Sequence variants of a minibinder against the peptidase YedK

This site on the SOS response-associated peptidase YedK from Sphingosinicella posed a problem of mixed chemistry. Aliphatic and aromatic side chains from strands, a loop and a helix lay alongside acidic, basic and amide groups, so a binder had to cover nonpolar surface while accommodating polar neighbours. All structures and binding effects described here were model predictions and may differ from what experiments would show.

Target sequence: MTAAVHKRAPSERWRDGPGKRAQIVVWEDGAARQRRCKWGLAPREPYGDPISLLRSEGRTIVNPCLIIASEFEVEAGMGSRRKRYSVRLVTDEPFFCFAGMWRPATDEWPEAFAALTTEAGPDVAPYKDRQLAVVRPEDWEDWLRQRRTVAEILRPFPKGSFDIST

Starting minibinder, 74 residues: MTKKEKRMLKRSRKYLAKADKQGDLLALRLLKAVLTNKGKENIDNKPFASGIIGVLEVLGKTIAKVEKEKAENQ

Folding the sequences together gives this model.
């Protein structure tokens, strides 16, 4: 079983309103807190797709979060038959985390989050130009508390950091 | 229990011990979230579910201990 966030490739589209709920971690009242939020921020336009992925470059991050995962999927290929690849961080740890941002509920949309993306690192680049932004364990607190820049924390991982399979 | 289930519990205990030594409350809370979900998904697998619950009990005590230590050192 994957972590709290069901695996979604960065290019995966969302058609059925807010996605499944997942556990994220946020910094509130001086402490790390768990929240269950839907994957998919409110659409920009009526009847549009929820916003599940946001580019991290040049973005002011409001309400950063960590999204618990054990793998993610990348969809690659052209034409009539695209393939899905499972991507796992090579680690002895039982899980890893993506960078995200979340928003509280409004009258029209539930409490929700989006995962952030970066340019693909060397392991993912052969398959796709973007990837989910993985946050190194030593950077988790700095990410949540915004004590270092987005670029410093979301820097690419070296080749060999991710295992990719079908 | 399968080999994968045994490995998951072993890695979780190792992770817990490391986070405890470091006083890393964030790491402990992340592990709690992972194991809570895993336990719900495996409720019918009694040996594995029992192992998960055991780690969660130690984890709860460890989180409480670390929270108290951090409050005292603030």
């Amino acid at each position: 079983m994957t972590a709290a966030v069901h695996k979604r490739a960065p290019s995966e589209r969302w058609r059925d309103g807010p996605g499944k709920r997942a556990q994220i971690v946020v910094w509130e009242d001086g402490a790390a807190r768990q929240r269950r939020c839907k994957w998919g921020l409110a659409p920009r336009e009526p009847y549009g797709d929820p916003i599940s992925l946001l580019r991290s470059e040049g973005r002011t991050i409001v309400n950063p979060c960590l999204i618990i995962a054990s793998e993610f999927e990348v969809e690659a290929g052209m034409g009539s038959r695209r393939k899905r690849y499972s991507v796992r961080l090579v680690t002895d740890e039982p899980f890893f985390c993506f960078a995200g941002m979340w928003r509280p509920a409004t009258d029209e949309w539930p409490e929700a989050f989006a995962a952030l993306t970066t340019e693909a690192g060397p392991d993912v680049a052969p398959y796709k130009d973007r990837q989910l932004a993985v946050v190194r364990p030593e950077d988790w607190e700095d990410w949540l508390r915004q004590r270092r820049t987005v670029a410093e924390i979301l820097r690419p991982f070296p080749k060999g950091s991710f295992d990719i399979s079908t | 229990m399968t080999k994968k289930e045994k490995r998951m519990l072993k890695r979780s205990r190792k992770y817990l011990a490391k986070a405890d030594k470091q006083g890393d409350l964030l790491a402990l809370r992340l592990l709690k979230a992972v194991l809570t979900n895993k336990g719900k998904e495996n409720i019918d697998n009694k040996p594995f579910a029992s192992g998960i619950i055991g780690v969660l009990e130690v984890l709860g005590k460890t989180i409480a201990k670390v929270e108290k230590e951090k409050a005292e050192n603030q």

The starting design met the target through its first two helices. Each variant was made from the best design so far, termed the incumbent, and compared with it.

Leu30→Tyr in the binder, when compared with the starting design, was predicted to produce far looser binding. Leu30, on the second helix, had nestled among target Val25, Ile68, Phe95, Cys97 and Trp140. The tyrosine variant could not be placed reliably, suggesting that a larger ring bearing a hydroxyl did not suit this nonpolar pocket.

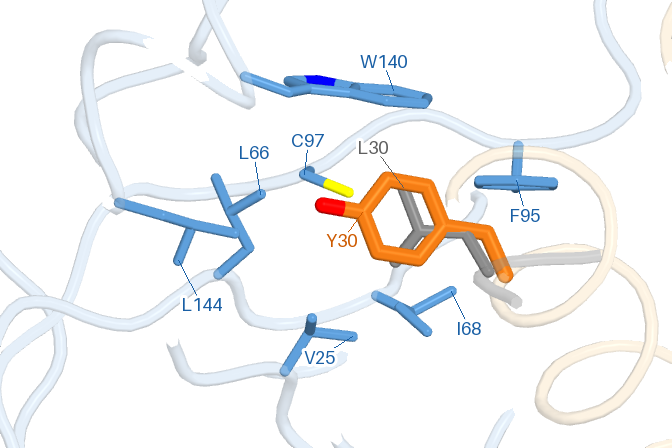
Binder Leu30→Tyr, with the old side chain in gray, the new one in orange and target residues including Val25, Ile68, Phe95 and Trp140 in blue. These views use one predicted model apiece and draw its polar contacts as dashes; the text follows the consensus of the predictions, so the two can differ.

The pair Met8→Arg and Arg11→Ala registered essentially no change from the incumbent in modelled binding. On the binder's first helix, Met8 had no persistent partner and its replacement only grazed target Pro94. Position 11 stayed at the fringe of the same target loop as either residue. Neither mutation was kept.

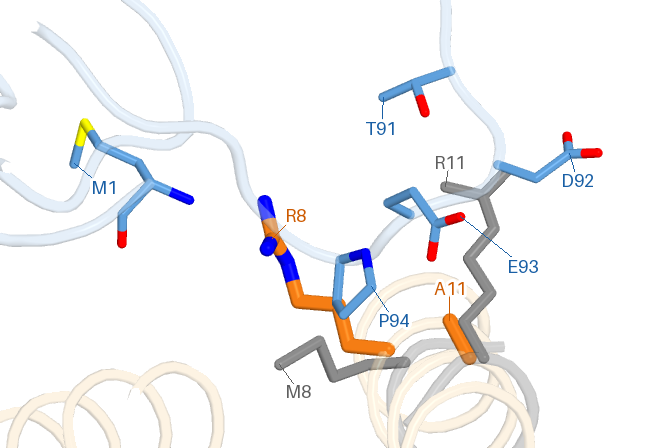
Binder Met8→Arg and Arg11→Ala, with target Thr91, Asp92, Glu93 and Pro94.

Lys40→Glu amounted to a predicted upgrade to binding. The lysine, on the second helix, had made no lasting contact, whereas the glutamate formed a salt bridge with target Arg36. Charge complementarity probably explained the gain, although new packing also appeared between binder Arg11, Leu30 and Lys32 and target Pro94, Leu66 and Gln34, respectively. This variant became the incumbent.

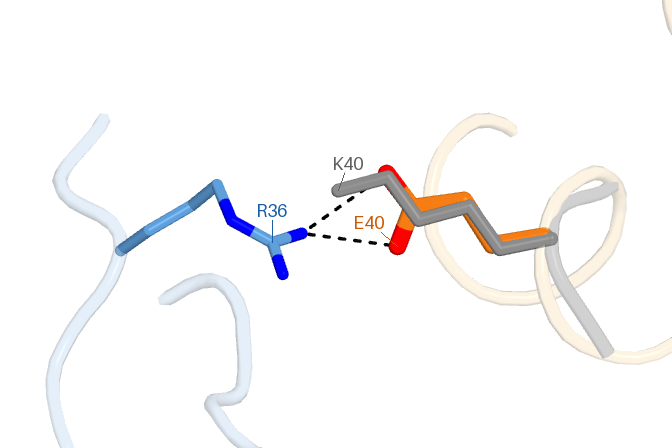
Binder Lys40→Glu with target Arg36, the old binder superimposed on the new pose.

Arg29→His left computed affinity for the target about as it was. The second-helix arginine had rested against target Ala32, close to the like charge of target Arg33. Histidine kept the Ala32 contact and added hydrogen bonding to target Gln34, but this apparently favorable exchange brought no clear benefit, and Arg29 was retained.

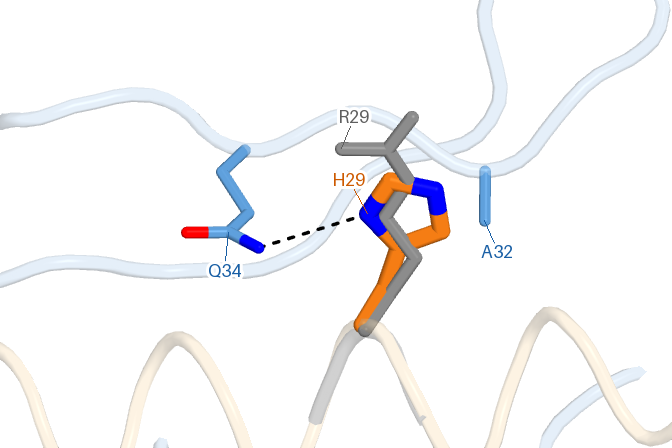
Binder Arg29→His, with target Ala32 and Gln34.

Benchmarked against the incumbent, the Lys32→His variant ranked far higher for predicted binding. Lysine at this second-helix position had simply leaned on target Gln34, a strand residue. Histidine preserved that packing and added a hydrogen bond, and binder Arg29 gained one to the same glutamine. The compact imidazole, able to donate or accept a hydrogen bond, plausibly suited the amide better than a flexible lysine did. His32 was carried forward with Glu40.

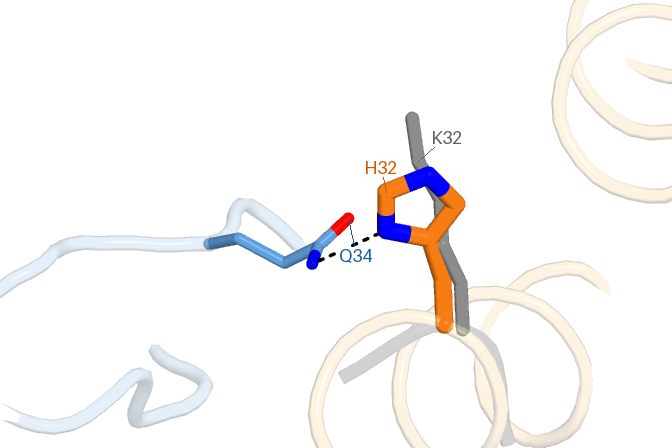
Binder Lys32→His, with target Gln34.

Ser12→Ala and His32→Asp together produced looser modelled binding than the incumbent. Binder position 12, on the first helix, lost a marginal contact with target Pro94. Asp32 still packed against and hydrogen-bonded to target Gln34, so the contacts did not readily explain the decline. The pair was dropped.

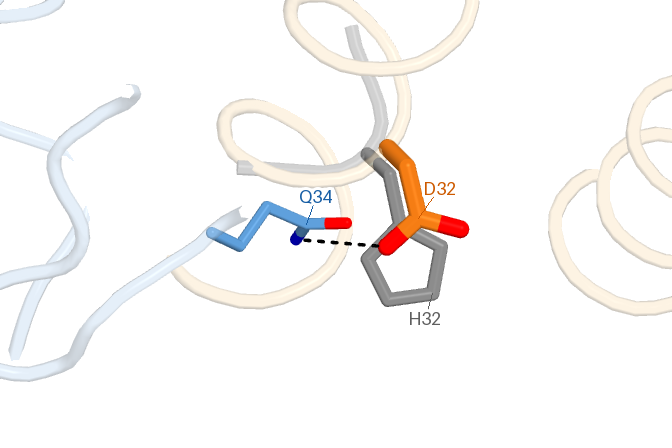
Binder His32→Asp, with target Gln34.

The combination of Ala33→Ser and Glu40→Tyr was a large predicted regression from the incumbent. Binder Ala33 had sat against target Gln34 and Ile68; serine touched target Gln23 and Ile68 and hydrogen-bonded to Gln34. Binder Arg29 also gained a hydrogen bond to the backbone of target Ala32. Tyr40, however, gave up the salt bridge to target Arg36 and found no other partner. That loss was a likely contributor, though a cost from burying the serine hydroxyl could not be excluded.

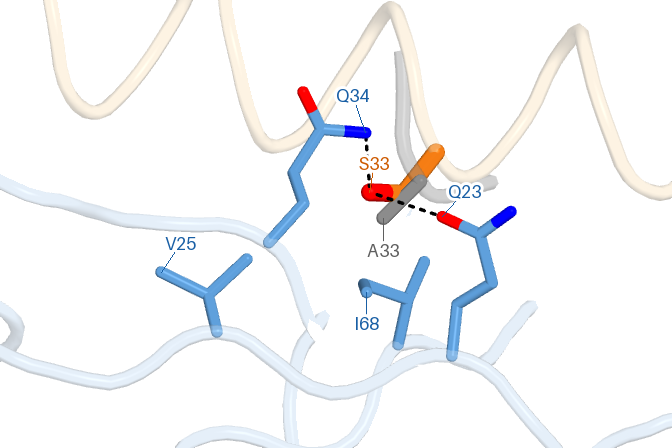
Binder Ala33→Ser, with target Gln23, Val25, Gln34 and Ile68.

Arg29→His with Leu31→Ser represented a severe downgrade to computed binding. In the incumbent, Arg29 engaged target Ala32 and Gln34, and Leu31 lay against target Phe95; the variant yielded no dependable bound structure. Replacing a nonpolar contact with a small polar residue seemed the likelier cause, since His29 had been tolerated earlier. That comparison preceded His32, however, so the attribution remained uncertain.

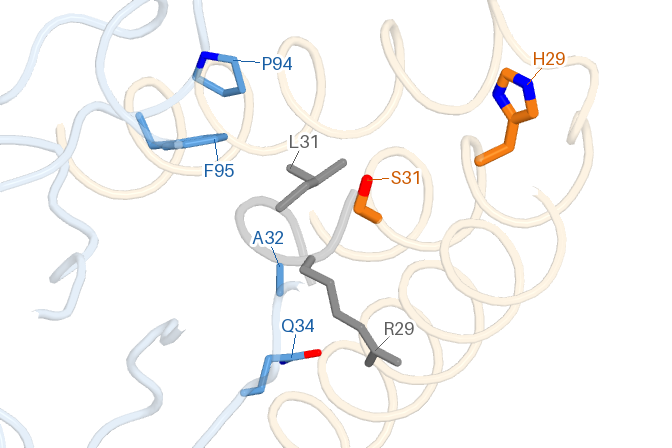
Binder Arg29→His and Leu31→Ser, overlaid on the earlier design's pose, with target Ala32, Gln34, Pro94 and Phe95.

Gln22→Glu with His32→Asp weakened predicted affinity for the target. Binder position 22, on the first helix, had no stable target contact before or after, and Asp32 again kept both interactions with target Gln34. Two declines sharing Asp32 suggested that a carboxylate was a poor substitute for histidine, perhaps because it is costlier to strip of water, although it was never tested alone.

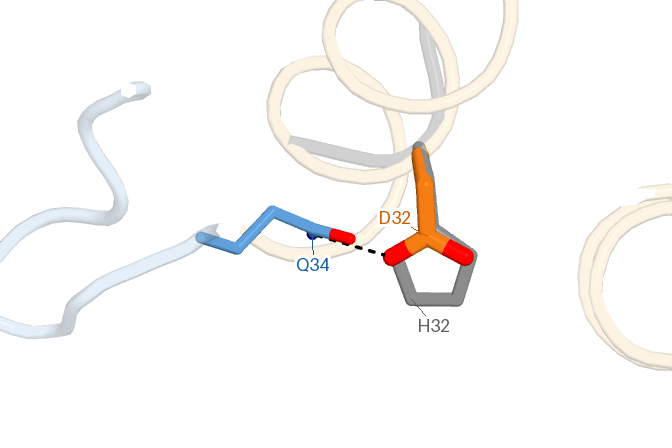
The binder's His32→Asp mutation, shown with target Gln34.

Set against the incumbent, the Lys18→Val variant ranked about equally for modelled binding. The first-helix lysine had formed a salt bridge with target Glu93, and valine made no sustained contact. The bridge apparently contributed little net energy, as is common when water competes for both charges. Lys18 stayed in place.

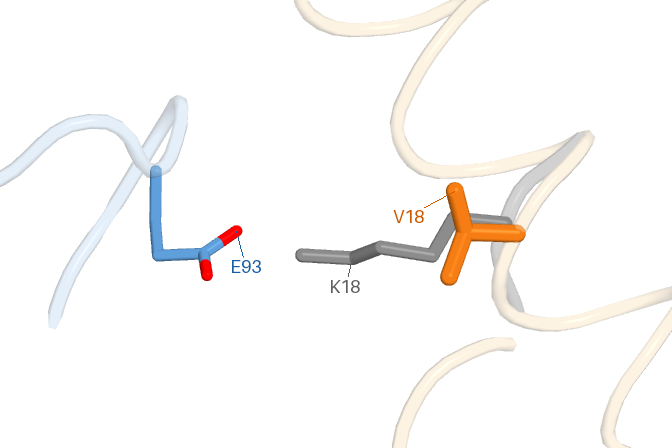
Binder Lys18→Val, with target Glu93.

Lys38→Val in the binder was predicted to give binding roughly equivalent to the incumbent's. This second-helix lysine had only brushed target Ser70, and valine had no regular partner. There seemed to be little to lose here, and the mutation was not adopted.

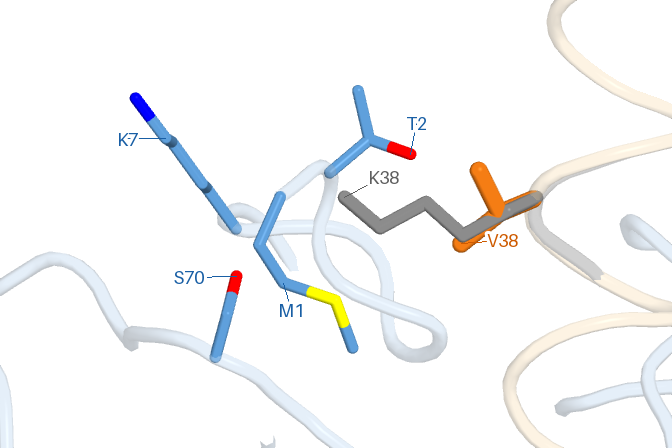
Binder Lys38→Val, with target Met1, Thr2, Lys7 and Ser70.

Arg29→Asp marked a steep regression from the incumbent in computed binding. Aspartate still touched target Ala32 but lost the arginine's packing and hydrogen bond with target Gln34, while binder Ala33 lost contact with target Ile68. Given that histidine had also reached Gln34 and been tolerated, the short, negatively charged side chain probably failed to support this edge of the interface.

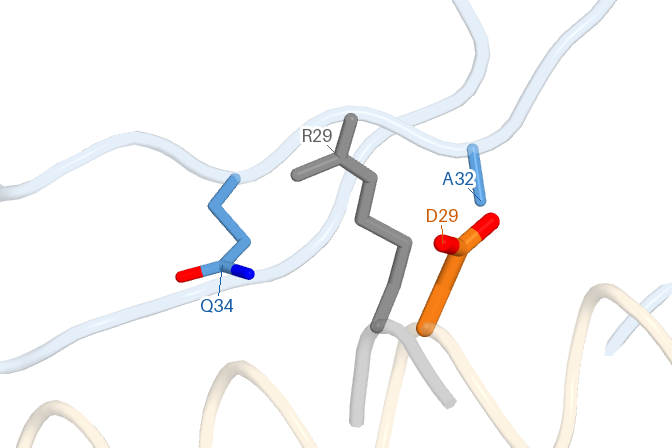
Binder Arg29→Asp, with target Ala32 and Gln34.

His32→Phe amounted to a major downgrade in predicted binding. Phenylalanine remained against target Gln34, but its ring had no nitrogen with which to maintain the hydrogen bond. A new bond from binder Arg29 to the backbone of target Ala32 did not compensate. Taken with the lysine and aspartate variants, this implied that position 32 was best served by a hydrogen bond from a largely uncharged side chain.

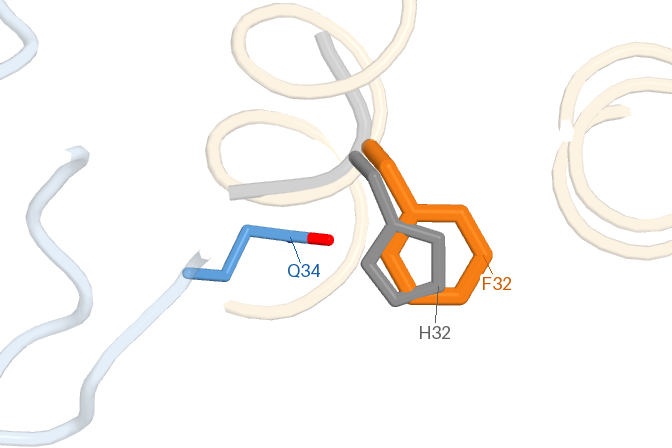
Binder His32→Phe, with target Gln34.

Glu40→Leu sharply weakened modelled affinity for the target. The salt bridge to target Arg36 gave way to a glancing contact, and binder Arg11 lost both its packing against target Pro94 and a hydrogen bond to the backbone of target Glu93. This single mutation supported the inference that negative charge mattered at position 40, and the glutamate was retained.

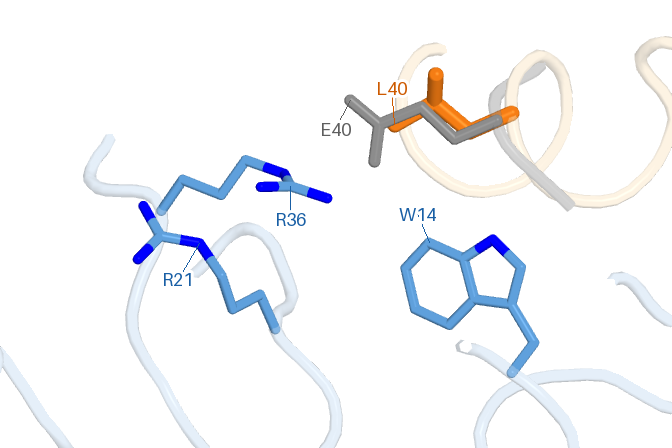
Binder Glu40→Leu, with target Trp14, Arg21 and Arg36.

Benchmarked against the incumbent, the variant carrying Tyr15→Phe and Val34→Phe ranked far higher for predicted binding. On the binder's first helix, Phe15 kept the tyrosine's contacts with target Glu93, Pro94 and Phe95 and also reached Trp140, which the tyrosine had touched in the starting design but not in the incumbent. On the second helix, Phe34 kept the valine's contacts with target Ile68 and Phe95 and extended to Ser70 and Pro94. Binder Arg11 gained packing against target Asp92 while losing hydrogen bonds to the backbones of Asp92 and Glu93. Fuller nonpolar coverage around the target loop plausibly outweighed those losses, but the contributions of the two mutations were not separated. Both were carried forward.

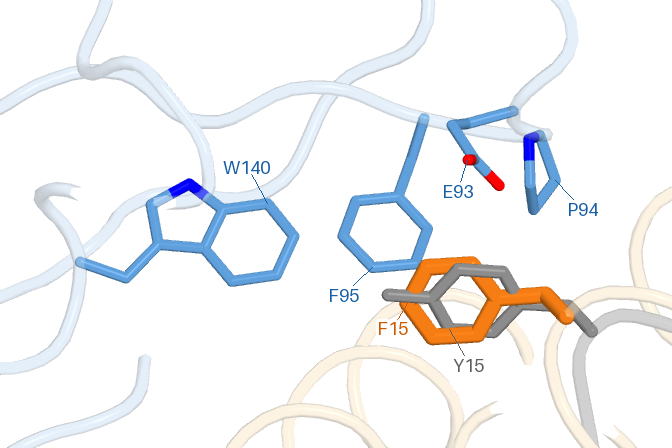
Binder Tyr15→Phe, with target Glu93, Pro94, Phe95 and Trp140.

Ala27→Asp, when compared with the new incumbent, produced about equivalent computed binding. Either residue at this second-helix position only skimmed target Trp140, so the added charge could probably remain in water. Ala27 was kept.

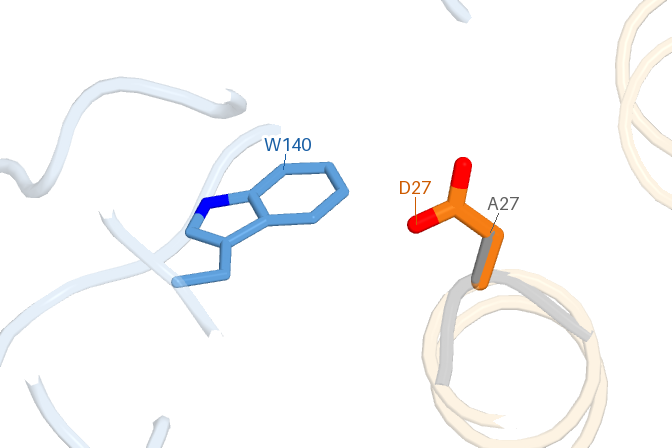
Binder Ala27→Asp, with target Trp140.

The pair Leu30→Arg and Leu31→Ile registered a large predicted regression from the incumbent. Binder Leu30 had occupied the pocket lined by target Val25, Leu66, Ile68, Phe95, Cys97 and Trp140, with Leu31 beside it on Phe95. No trustworthy complex was obtained for the variant. Placing a charge in that pocket was the more obvious liability, although β-branched isoleucine might also have disturbed the helix or its packing.

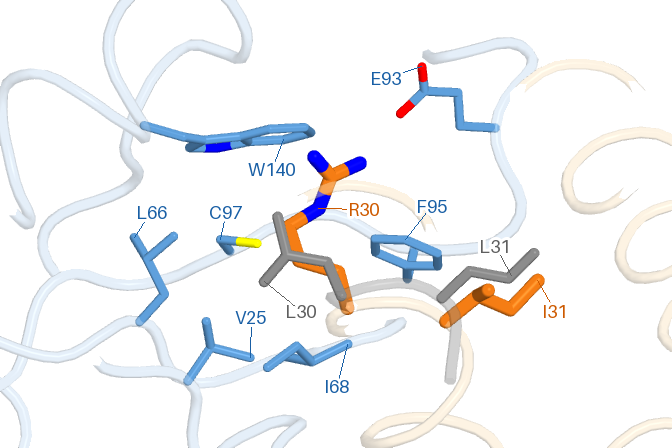
Binder Leu30→Arg and Leu31→Ile, with target residues including Val25, Leu66, Ile68, Phe95, Cys97 and Trp140.

The best design overall combined Tyr15→Phe, Lys32→His, Val34→Phe and Lys40→Glu. It ranked far above the starting design for predicted binding, and its interface was modelled with confidence.

Final sequence: MTKKEKRMLKRSRKFLAKADKQGDLLALRLLHAFLTNKGEENIDNKPFASGIIGVLEVLGKTIAKVEKEKAENQ

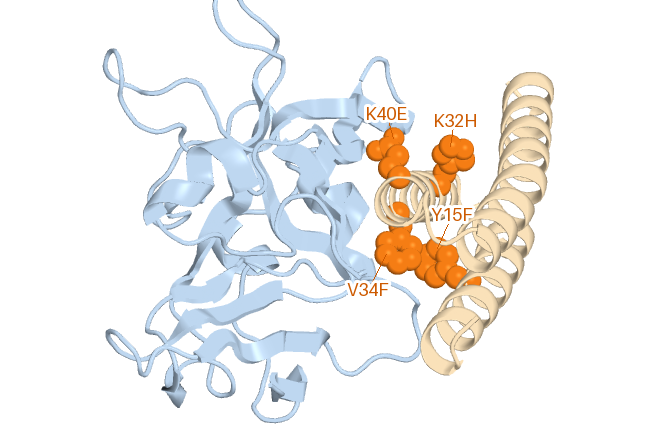
The whole final complex, with the target in pale blue, the binder in pale orange and the side chains that differ from the start as orange spheres.

Taken together, the predictions favored a binder with a nonpolar center. Binder Leu30 filled the pocket between the target's strands, Phe95 and Trp140, and Leu31 flanked it. Phenylalanines at binder positions 15 and 34, favored as a pair, covered target Pro94 and Phe95. Binder Leu26 lay against the target helix bearing Trp140 and Leu144, but was never varied.

Around that center, the predictions favored specific polar partners: histidine at binder position 32 and arginine, or possibly histidine, at 29 for target Gln34, and glutamate at 40 for target Arg36. Binder positions 8, 11, 18, 27 and 38 tolerated the substitutions tried. The models disfavored tyrosine at 30, aspartate at 29, phenylalanine at 32 and loss of the acid at 40. With less certainty, because the evidence came from paired mutations, they also argued against a charge at 30, a small polar residue at 31 and aspartate at 32.